A methionine sits on a helix of a bacterial SCP2 domain-containing protein, with greasy side chains nearby and charged loops to either side. That patch is the site for a 76-residue helical minibinder.

Target: MAFKFPSDEWVKEFARQINSSKAYEESGKDWEGDWIFTVEADEAYPKTVYFFIGLYHGKVTDSAMIESEDAREAQYFMRGSFTTWRKTIEGKLDPIQGLMTRKFKLKGNLMKVLRYPRSAKELVNCVVRVPTEFPS

Starting binder: MPKEVKKIFEEAKKEMDEEEQKMFEMLMKKLLNLKDKEELDDFEEFLDELYEEEPKDFKKVFKALKKIVKVLKKKQ

Here is the predicted structure of the unmutated complex.
């Protein structure tokens, strides 16, 4: 059964995949910091959507589709177009490369993010495992 | 890896501590995946932002990567 992206049930399945990953538990064991991901409207999807994911010591503490960047407190804000996020979710765009090529923008401690490349890779491995249905 | 790029990469690593080398190697690996001049220009802006925001650490990493970007842009 596939999960519609973007949706609340999709981000909860992503969280479940992360919490099932021993590789993420190990690579993110020292990570402390919550995230808001902004999926900016583009020609492929006309609505901007926000996700909250709490990450603490290799585990997801909370996950939700939220109404705005102000709905939850977070230390990291990453935004990109719907098309950019789709490529990332399909495993076609590495998110650090997305930052390097300006397809993603980050607000937060970028140097800390760059110190966790194994965690970033495992989070991509987790998201690719989510059975995802995209809008046509 | 072009010979000129490899020379810059290896020489720069000699001046770096373990944490700097890890970041340099990680970013270098991703830099070699960039496909055209536009992406190299974007990465140069990314490096400029890191350089301006980093108060004291890792500036030699970003400076070395910028040298390498300039070499790679000449080959475009």
């Amino acid at each position: 059964m596939a999960f519609k992206f973007p949706s609340d049930e999709w981000v909860k399945e992503f969280a479940r995949q992360i919490n099932s990953s021993k590789a993420y538990e190990e690579s993110g064991k020292d990570w402390e910091g919550d995230w808001i991901f902004t999926v900016e409207a583009d020609e492929a999807y006309p609505k901007t959507v926000y996700f909250f994911i709490g990450l603490y010591h290799g585990k997801v503490t909370d996950s939700a589709m939220i109404e705005s960047e102000d709905a939850r407190e977070a230390q990291y804000f990453m935004r990109g177009s719907f098309t950019t996020w789709r490529k990332t979710i399909e495993g076609k765009l590495d998110p650090i490369q997305g930052l390097m090529t300006r397809k993603f923008k980050l607000k937060g401690n970028l140097m800390k993010v760059l110190r966790y490349p194994r965690s970033a890779k495992e989070l991509v491995n987790c998201v690719v495992r989510v059975p995802t249905e995209f809008p046509s | 890896m072009p010979k000129e790029v490899k020379k810059i990469f290896e020489e720069a690593k000699k001046e770096m501590d373990e944490e700097e080398q890890k970041m340099f190697e990680m970013l270098m690996k991703k830099l070699l995946n960039l496909k055209d001049k536009e992406e190299l220009d974007d990465f140069e802006e990314f490096l400029d932002e890191l350089y301006e925001e980093e108060p004291k650490d890792f500036k030699k990493v970003f400076k070395a990567l910028k040298k390498i970007v300039k070499v790679l842009k000449k080959k475009q």

The methionine is Met100. Every residue numbered 94 or higher below belongs to the target, and the rest belong to the binder. Each design modifies the incumbent, the best binder so far. All structures and binding changes come from computation, and none was measured in a lab.

## Design 1

Leu27→Met + Lys56→Glu + Phe58→Met alters a leucine grazing Met100 and Leu114, a loop lysine with no steady contact, and a phenylalanine against Met111 and Arg115. Predicted binding holds level, so the starting binder stays. Met27 packs on Met100, and Met58 keeps Met111 while Asp57 pairs with Arg115. Gains and losses may cancel.

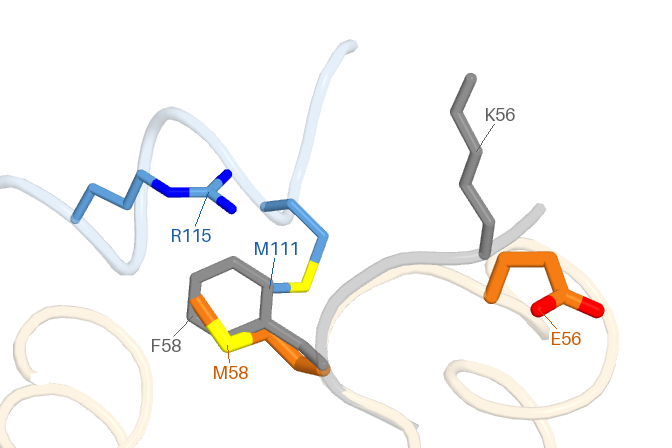
Phe58→Met and Lys56→Glu near Met111 and Arg115, with old side chains gray, new ones orange and target residues blue. Dashes in these pictures mark polar contacts in a single prediction; the description keeps to bonds found in a majority of the models.

## Design 2

Lys30, on helix 2, forms a salt bridge with Asp94 and lies across Ile96 and Met100. Asp42 touches Thr101 and Arg102, and Glu54 brushes Met111. Lys30→Ile + Asp42→Glu + Glu54→Asp brings a large predicted loss. Ile30 touches Ile96 and Gln97 but cannot pair with Asp94, a plausible cause, though Glu42 also loses Arg102.

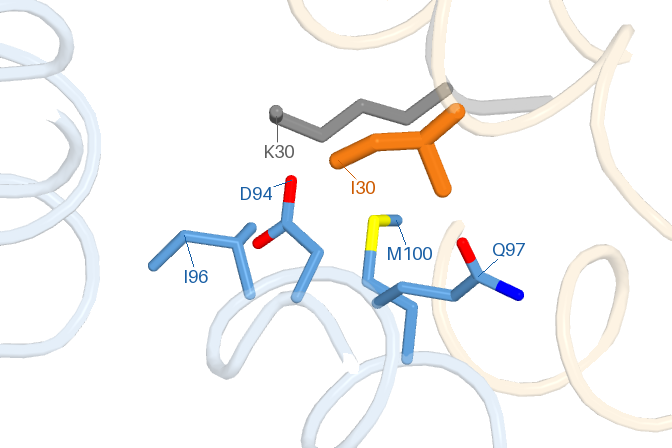
Lys30→Ile beside Asp94, Ile96, Gln97 and Met100.

## Design 3

Leu31→Tyr + Phe43→Glu + Phe62→Leu replaces a marginal neighbor of Met100 and the rings packed on Met100 and Met111. The combination is expected to hurt badly, and no reliable complex emerges. Putting glutamate's charge against a methionine is one likely problem.

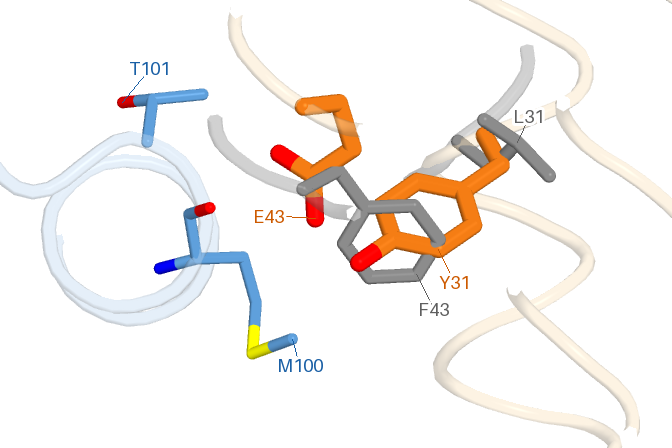
Phe43→Glu and Leu31→Tyr near Met100 and Thr101.

## Design 4

Phe46, on helix 3, nestles among Leu99, Met100, Leu110 and Leu114. Glu39 touches Thr101 and pairs with Lys103, while Glu54 skims Met111. With Glu39→Asn + Phe46→Asp + Glu54→Val, the predicted loss is large. The binding mode becomes uncertain, probably in part because aspartate is costly to bury in an oily hollow.

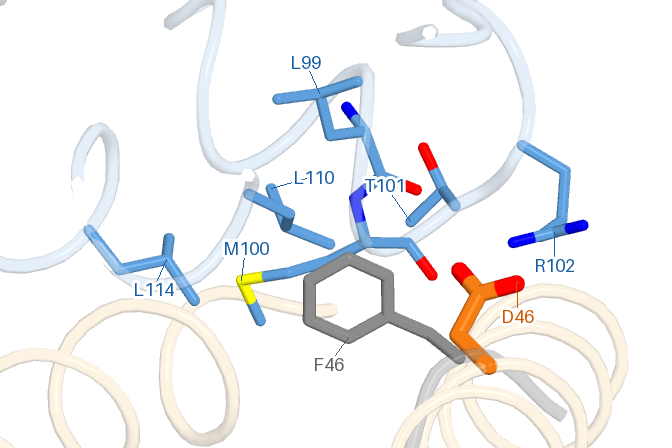
Phe46→Asp among Leu99, Met100, Leu110 and Leu114, overlaid on the incumbent's pose.

## Design 5

Leu31→Ala + Glu53→Lys + Glu54→Phe changes residues that do little at the interface: Leu31 grazes Met100, Glu53 has no steady partner, and Glu54 just reaches Met111. This is a predicted gain, and all three carry forward. Phe54 packs on Asn109, Leu110 and Met111. Covering that largely nonpolar edge is the likeliest explanation, although the substitutions are not separated.

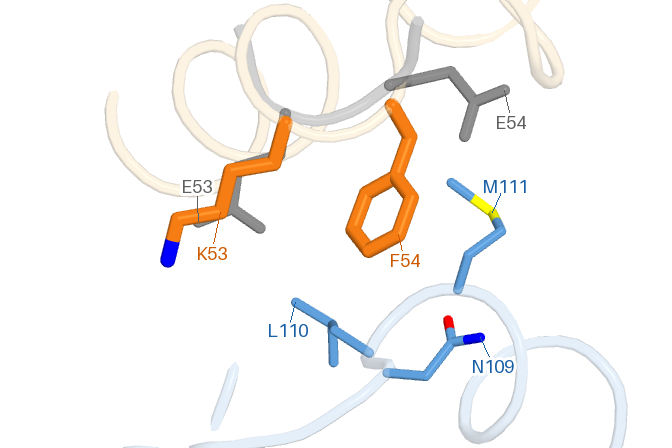
Glu54→Phe and Glu53→Lys beside Asn109, Leu110 and Met111.

## Design 6

Lys30→Ile + Ala31→Leu + Asp42→Glu revisits the partners of Asp94 and Arg102 and restores leucine near Met100. It is expected to hurt substantially. This time Glu42 forms a salt bridge with Arg102, yet Ile30 again leaves Asp94 and Met100. That points toward position 30, without clearing Glu42.

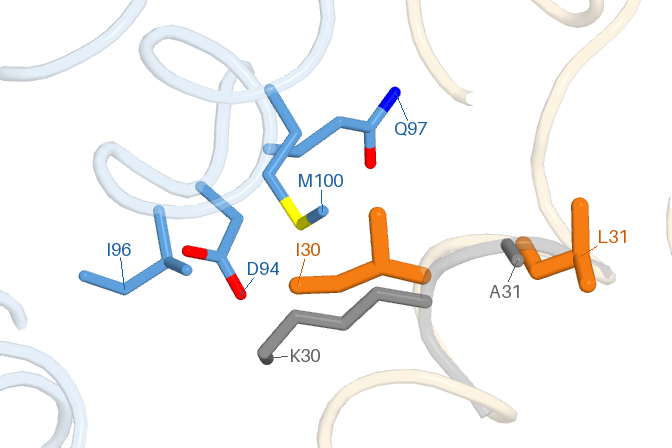
Lys30→Ile and Ala31→Leu near Asp94, Ile96, Gln97 and Met100.

## Design 7

In Leu27→Met + Lys30→Tyr + Asp57→Glu, the outgoing residues graze Met100, pair with Asp94 and touch Met111, respectively. Little change is predicted, and the incumbent stays. Tyr30 hydrogen-bonds to Asp94 and covers Ile96, Gln97 and Met100, while Glu57 pairs with Arg115. Position 30 may need reach and a hydrogen-bond donor more than a charge.

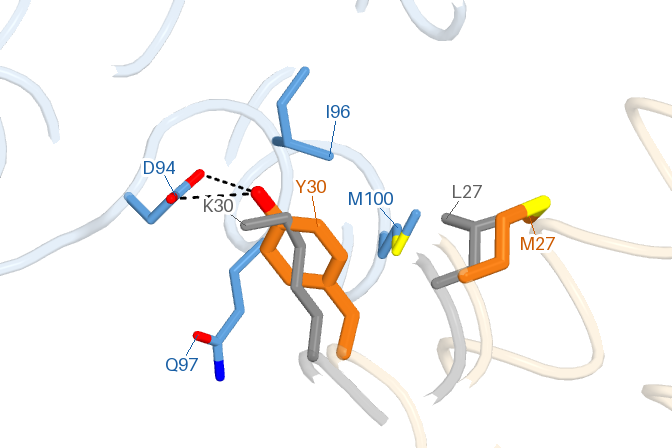
Lys30→Tyr and Leu27→Met by Asp94, Ile96, Gln97 and Met100.

## Design 8

Glu19→Leu + Phe46→Tyr + Phe54→Lys alters a faint contact with Arg115 and both rings flanking Leu110. A large predicted loss follows, with no dependable placement of the binder. Tyrosine's hydroxyl may lack a partner in the hollow, and lysine removes the ring from Met111. Either could be responsible.

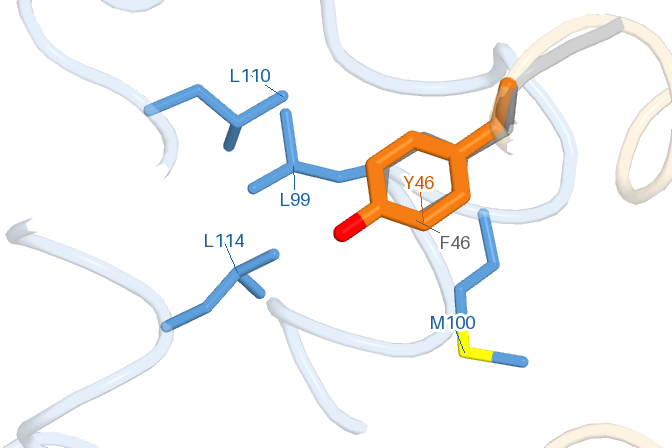
Phe46→Tyr among Leu99, Met100, Leu110 and Leu114, overlaid on the incumbent's pose.

## Design 9

Glu19 barely reaches Arg115, the loop residue Leu34 rests on Gln97, and Phe62 on helix 4 meets Met111. Glu19→Asp + Leu34→Ser + Phe62→His is expected to hurt considerably. Asp19 gains a salt bridge with Arg115, but Ser34 and His62 lose hold of the target. The ion pair apparently cannot repay the lost packing.

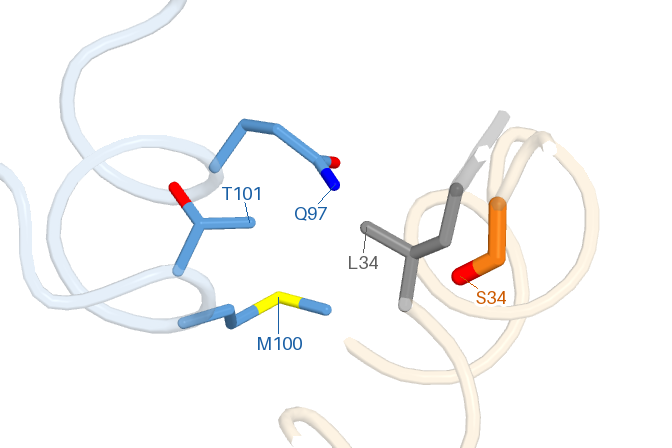
Leu34→Ser near Gln97, Met100 and Thr101.

## Design 10

Leu27→Gln + Leu34→Tyr + Glu45→Gln swaps the leucines beside Met100 and Gln97 and neutralizes a partner of Arg102. The predicted loss is steep, and the pose is unreliable. Added polarity, crowding or the missing charge could each contribute.

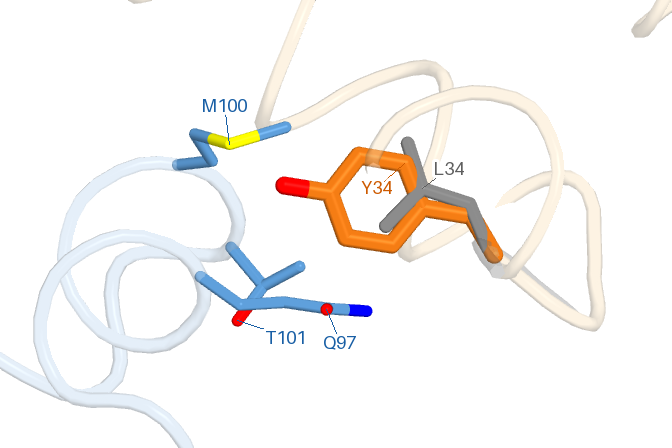
Leu34→Tyr near Gln97, Met100 and Thr101, overlaid on the incumbent's pose.

## Design 11

Glu39 pairs with Lys103, Phe43 lies on Met100, and Asp57 touches Met111. Glu39→Ser + Phe43→Trp + Asp57→Phe is expected to hurt severely. Without a trustworthy complex the cause is unclear, but serine gives up the charge and tryptophan may be too bulky.

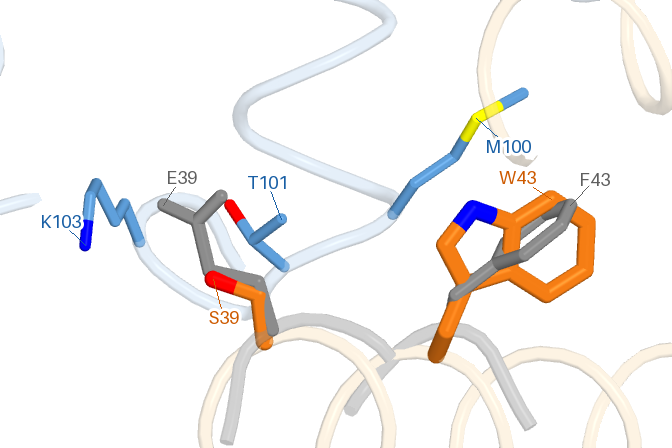
Glu39→Ser and Phe43→Trp near Met100, Thr101 and Lys103.

## Design 12

Asn33→Lys + Leu34→Ile + Phe58→Met changes a light and a closer contact with Gln97, plus the ring on Met111 and Arg115. The set is expected to help and becomes the incumbent. Ile34 packs on Thr101, Leu27 settles on Met100, and Lys30 hydrogen-bonds to Gln97's backbone. Lys33 still only grazes Gln97, and Met58 keeps Met111. A snugger fit around the Met100 helix may explain the gain.

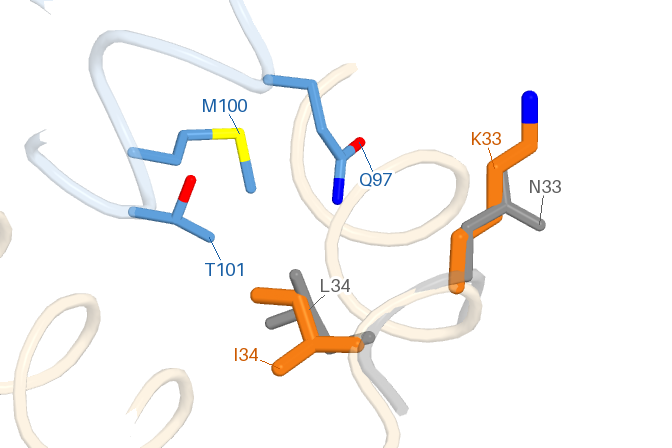
Leu34→Ile and Asn33→Lys by Gln97, Met100 and Thr101.

## Design 13

Lys13→Ala + Asp36→Ser + Lys60→Pro involves no residue in steady contact with the target. The prediction is essentially unchanged, and the incumbent remains. The replacements make no steady contacts either, which probably explains the tolerance.

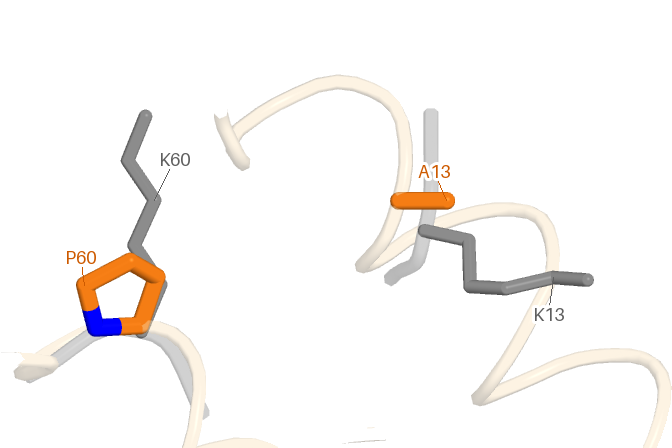
Lys13→Ala and Lys60→Pro, with no target residue close enough to draw.

## Design 14

Phe9 lies off the interface, Leu27 sits on Met100, and Leu50 packs on Leu110 and Leu114. Phe9→Tyr + Leu27→Met + Leu50→Ala yields neither a predicted gain nor a loss, and is not kept. Ala50 hardly touches Leu110, but Met27 extends to Leu114 and Phe54 meets Leu110, perhaps compensating.

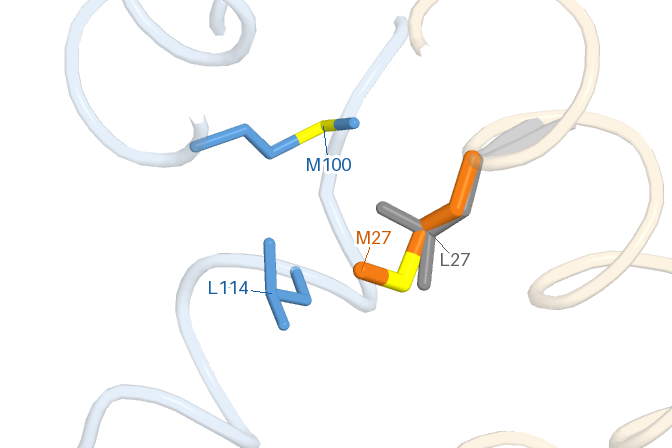
Leu27→Met beside Met100 and Leu114.

## Design 15

Glu39→Gln + Phe43→His + Glu45→Gln replaces the acids paired with Lys103 and Arg102 and the ring on Met100. The result is a large predicted loss. His43 still packs on Met100 and hydrogen-bonds to its backbone, but both salt bridges vanish, and Phe46 and Leu50 slip off Leu114. The lost charges are plausible culprits, though histidine may share the blame.

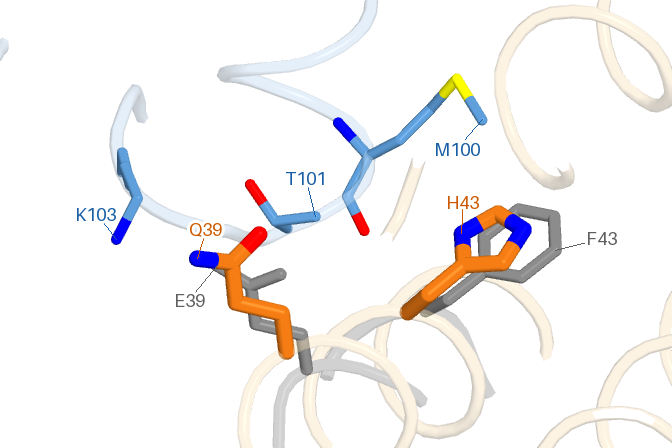
Phe43→His and Glu39→Gln near Met100, Thr101 and Lys103.

## Design 16

Leu27→Glu + Lys30→Val + Phe62→Arg changes the residues holding Met100, Asp94 and Met111, respectively. Expect it to hurt a great deal, the prediction says. Glu27 barely meets Met100, Arg62 leaves Met111, and Val30 loses Asp94, though Lys33 picks up that salt bridge. The new charges probably suit the methionines poorly.

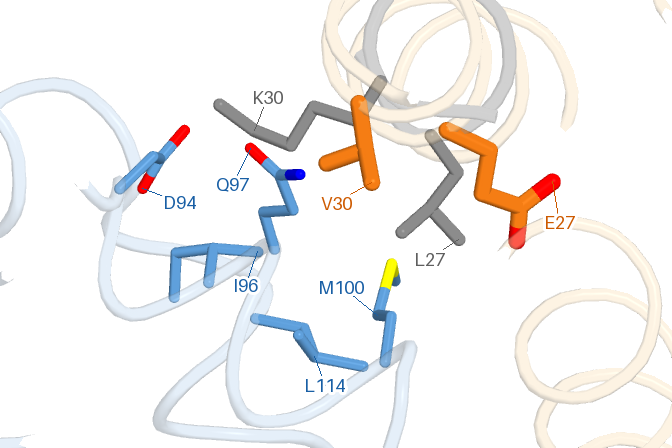
Lys30→Val and Leu27→Glu near Asp94, Ile96, Gln97, Met100 and Leu114.

## Design 17

Lys33 skims Gln97, Phe43 covers Met100, and Phe54 touches Asn109 and Met111. Lys33→Asn + Phe43→Leu + Phe54→Tyr leaves predicted binding about even, so the incumbent stands. Leu43 preserves both the packing and the backbone hydrogen bond with Met100, suggesting that a ring is optional here. Tyr54 covers Leu110 and Met111 and hydrogen-bonds to Leu110's backbone.

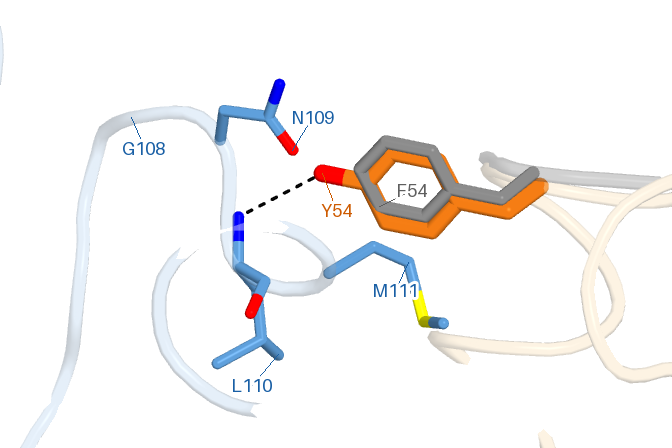
Phe54→Tyr beside Gly108, Asn109, Leu110 and Met111.

## What the target wants

Design 12 is the best overall, a large predicted gain over the start with a confidently modelled interface. It carries Leu31→Ala + Asn33→Lys + Leu34→Ile + Glu53→Lys + Glu54→Phe + Phe58→Met.

Final binder: MPKEVKKIFEEAKKEMDEEEQKMFEMLMKKALKIKDKEELDDFEEFLDELYEKFPKDMKKVFKALKKIVKVLKKKQ

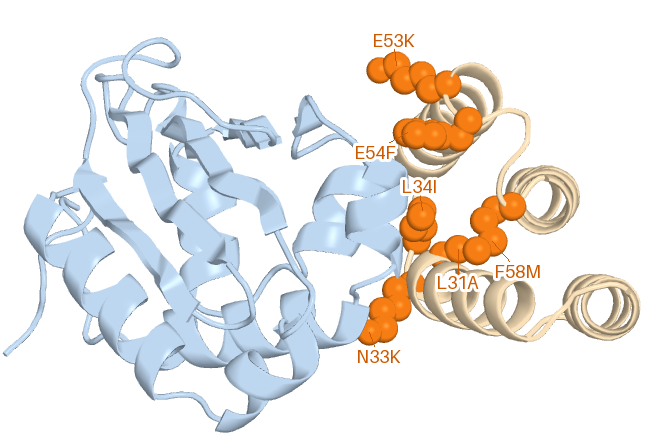
The final complex, with the target pale blue, the binder pale orange and side chains that differ from the start as orange spheres.

Because substitutions came in groups, position-by-position preferences are inferences. The predictions favor a nonpolar center: Phe46 among Leu99, Met100, Leu110 and Leu114, phenylalanine or leucine at 43, and leucine or methionine at 27. Met23 and Met26 add cover on Leu114, and Ile34 rests on Thr101. Around Met111, they favor an aromatic ring at 54, methionine or phenylalanine at 58, and phenylalanine at 62.

At the rim, they favor a long hydrogen-bond donor at 30, lysine or tyrosine, to reach Asp94, and acids at 39 and 45 facing Lys103 and Arg102. The things to avoid, on these predictions, are short branched side chains at 30, polar or charged ones at 27, 46 and 62, glutamate or tryptophan at 43, and trading nonpolar packing for an extra salt bridge.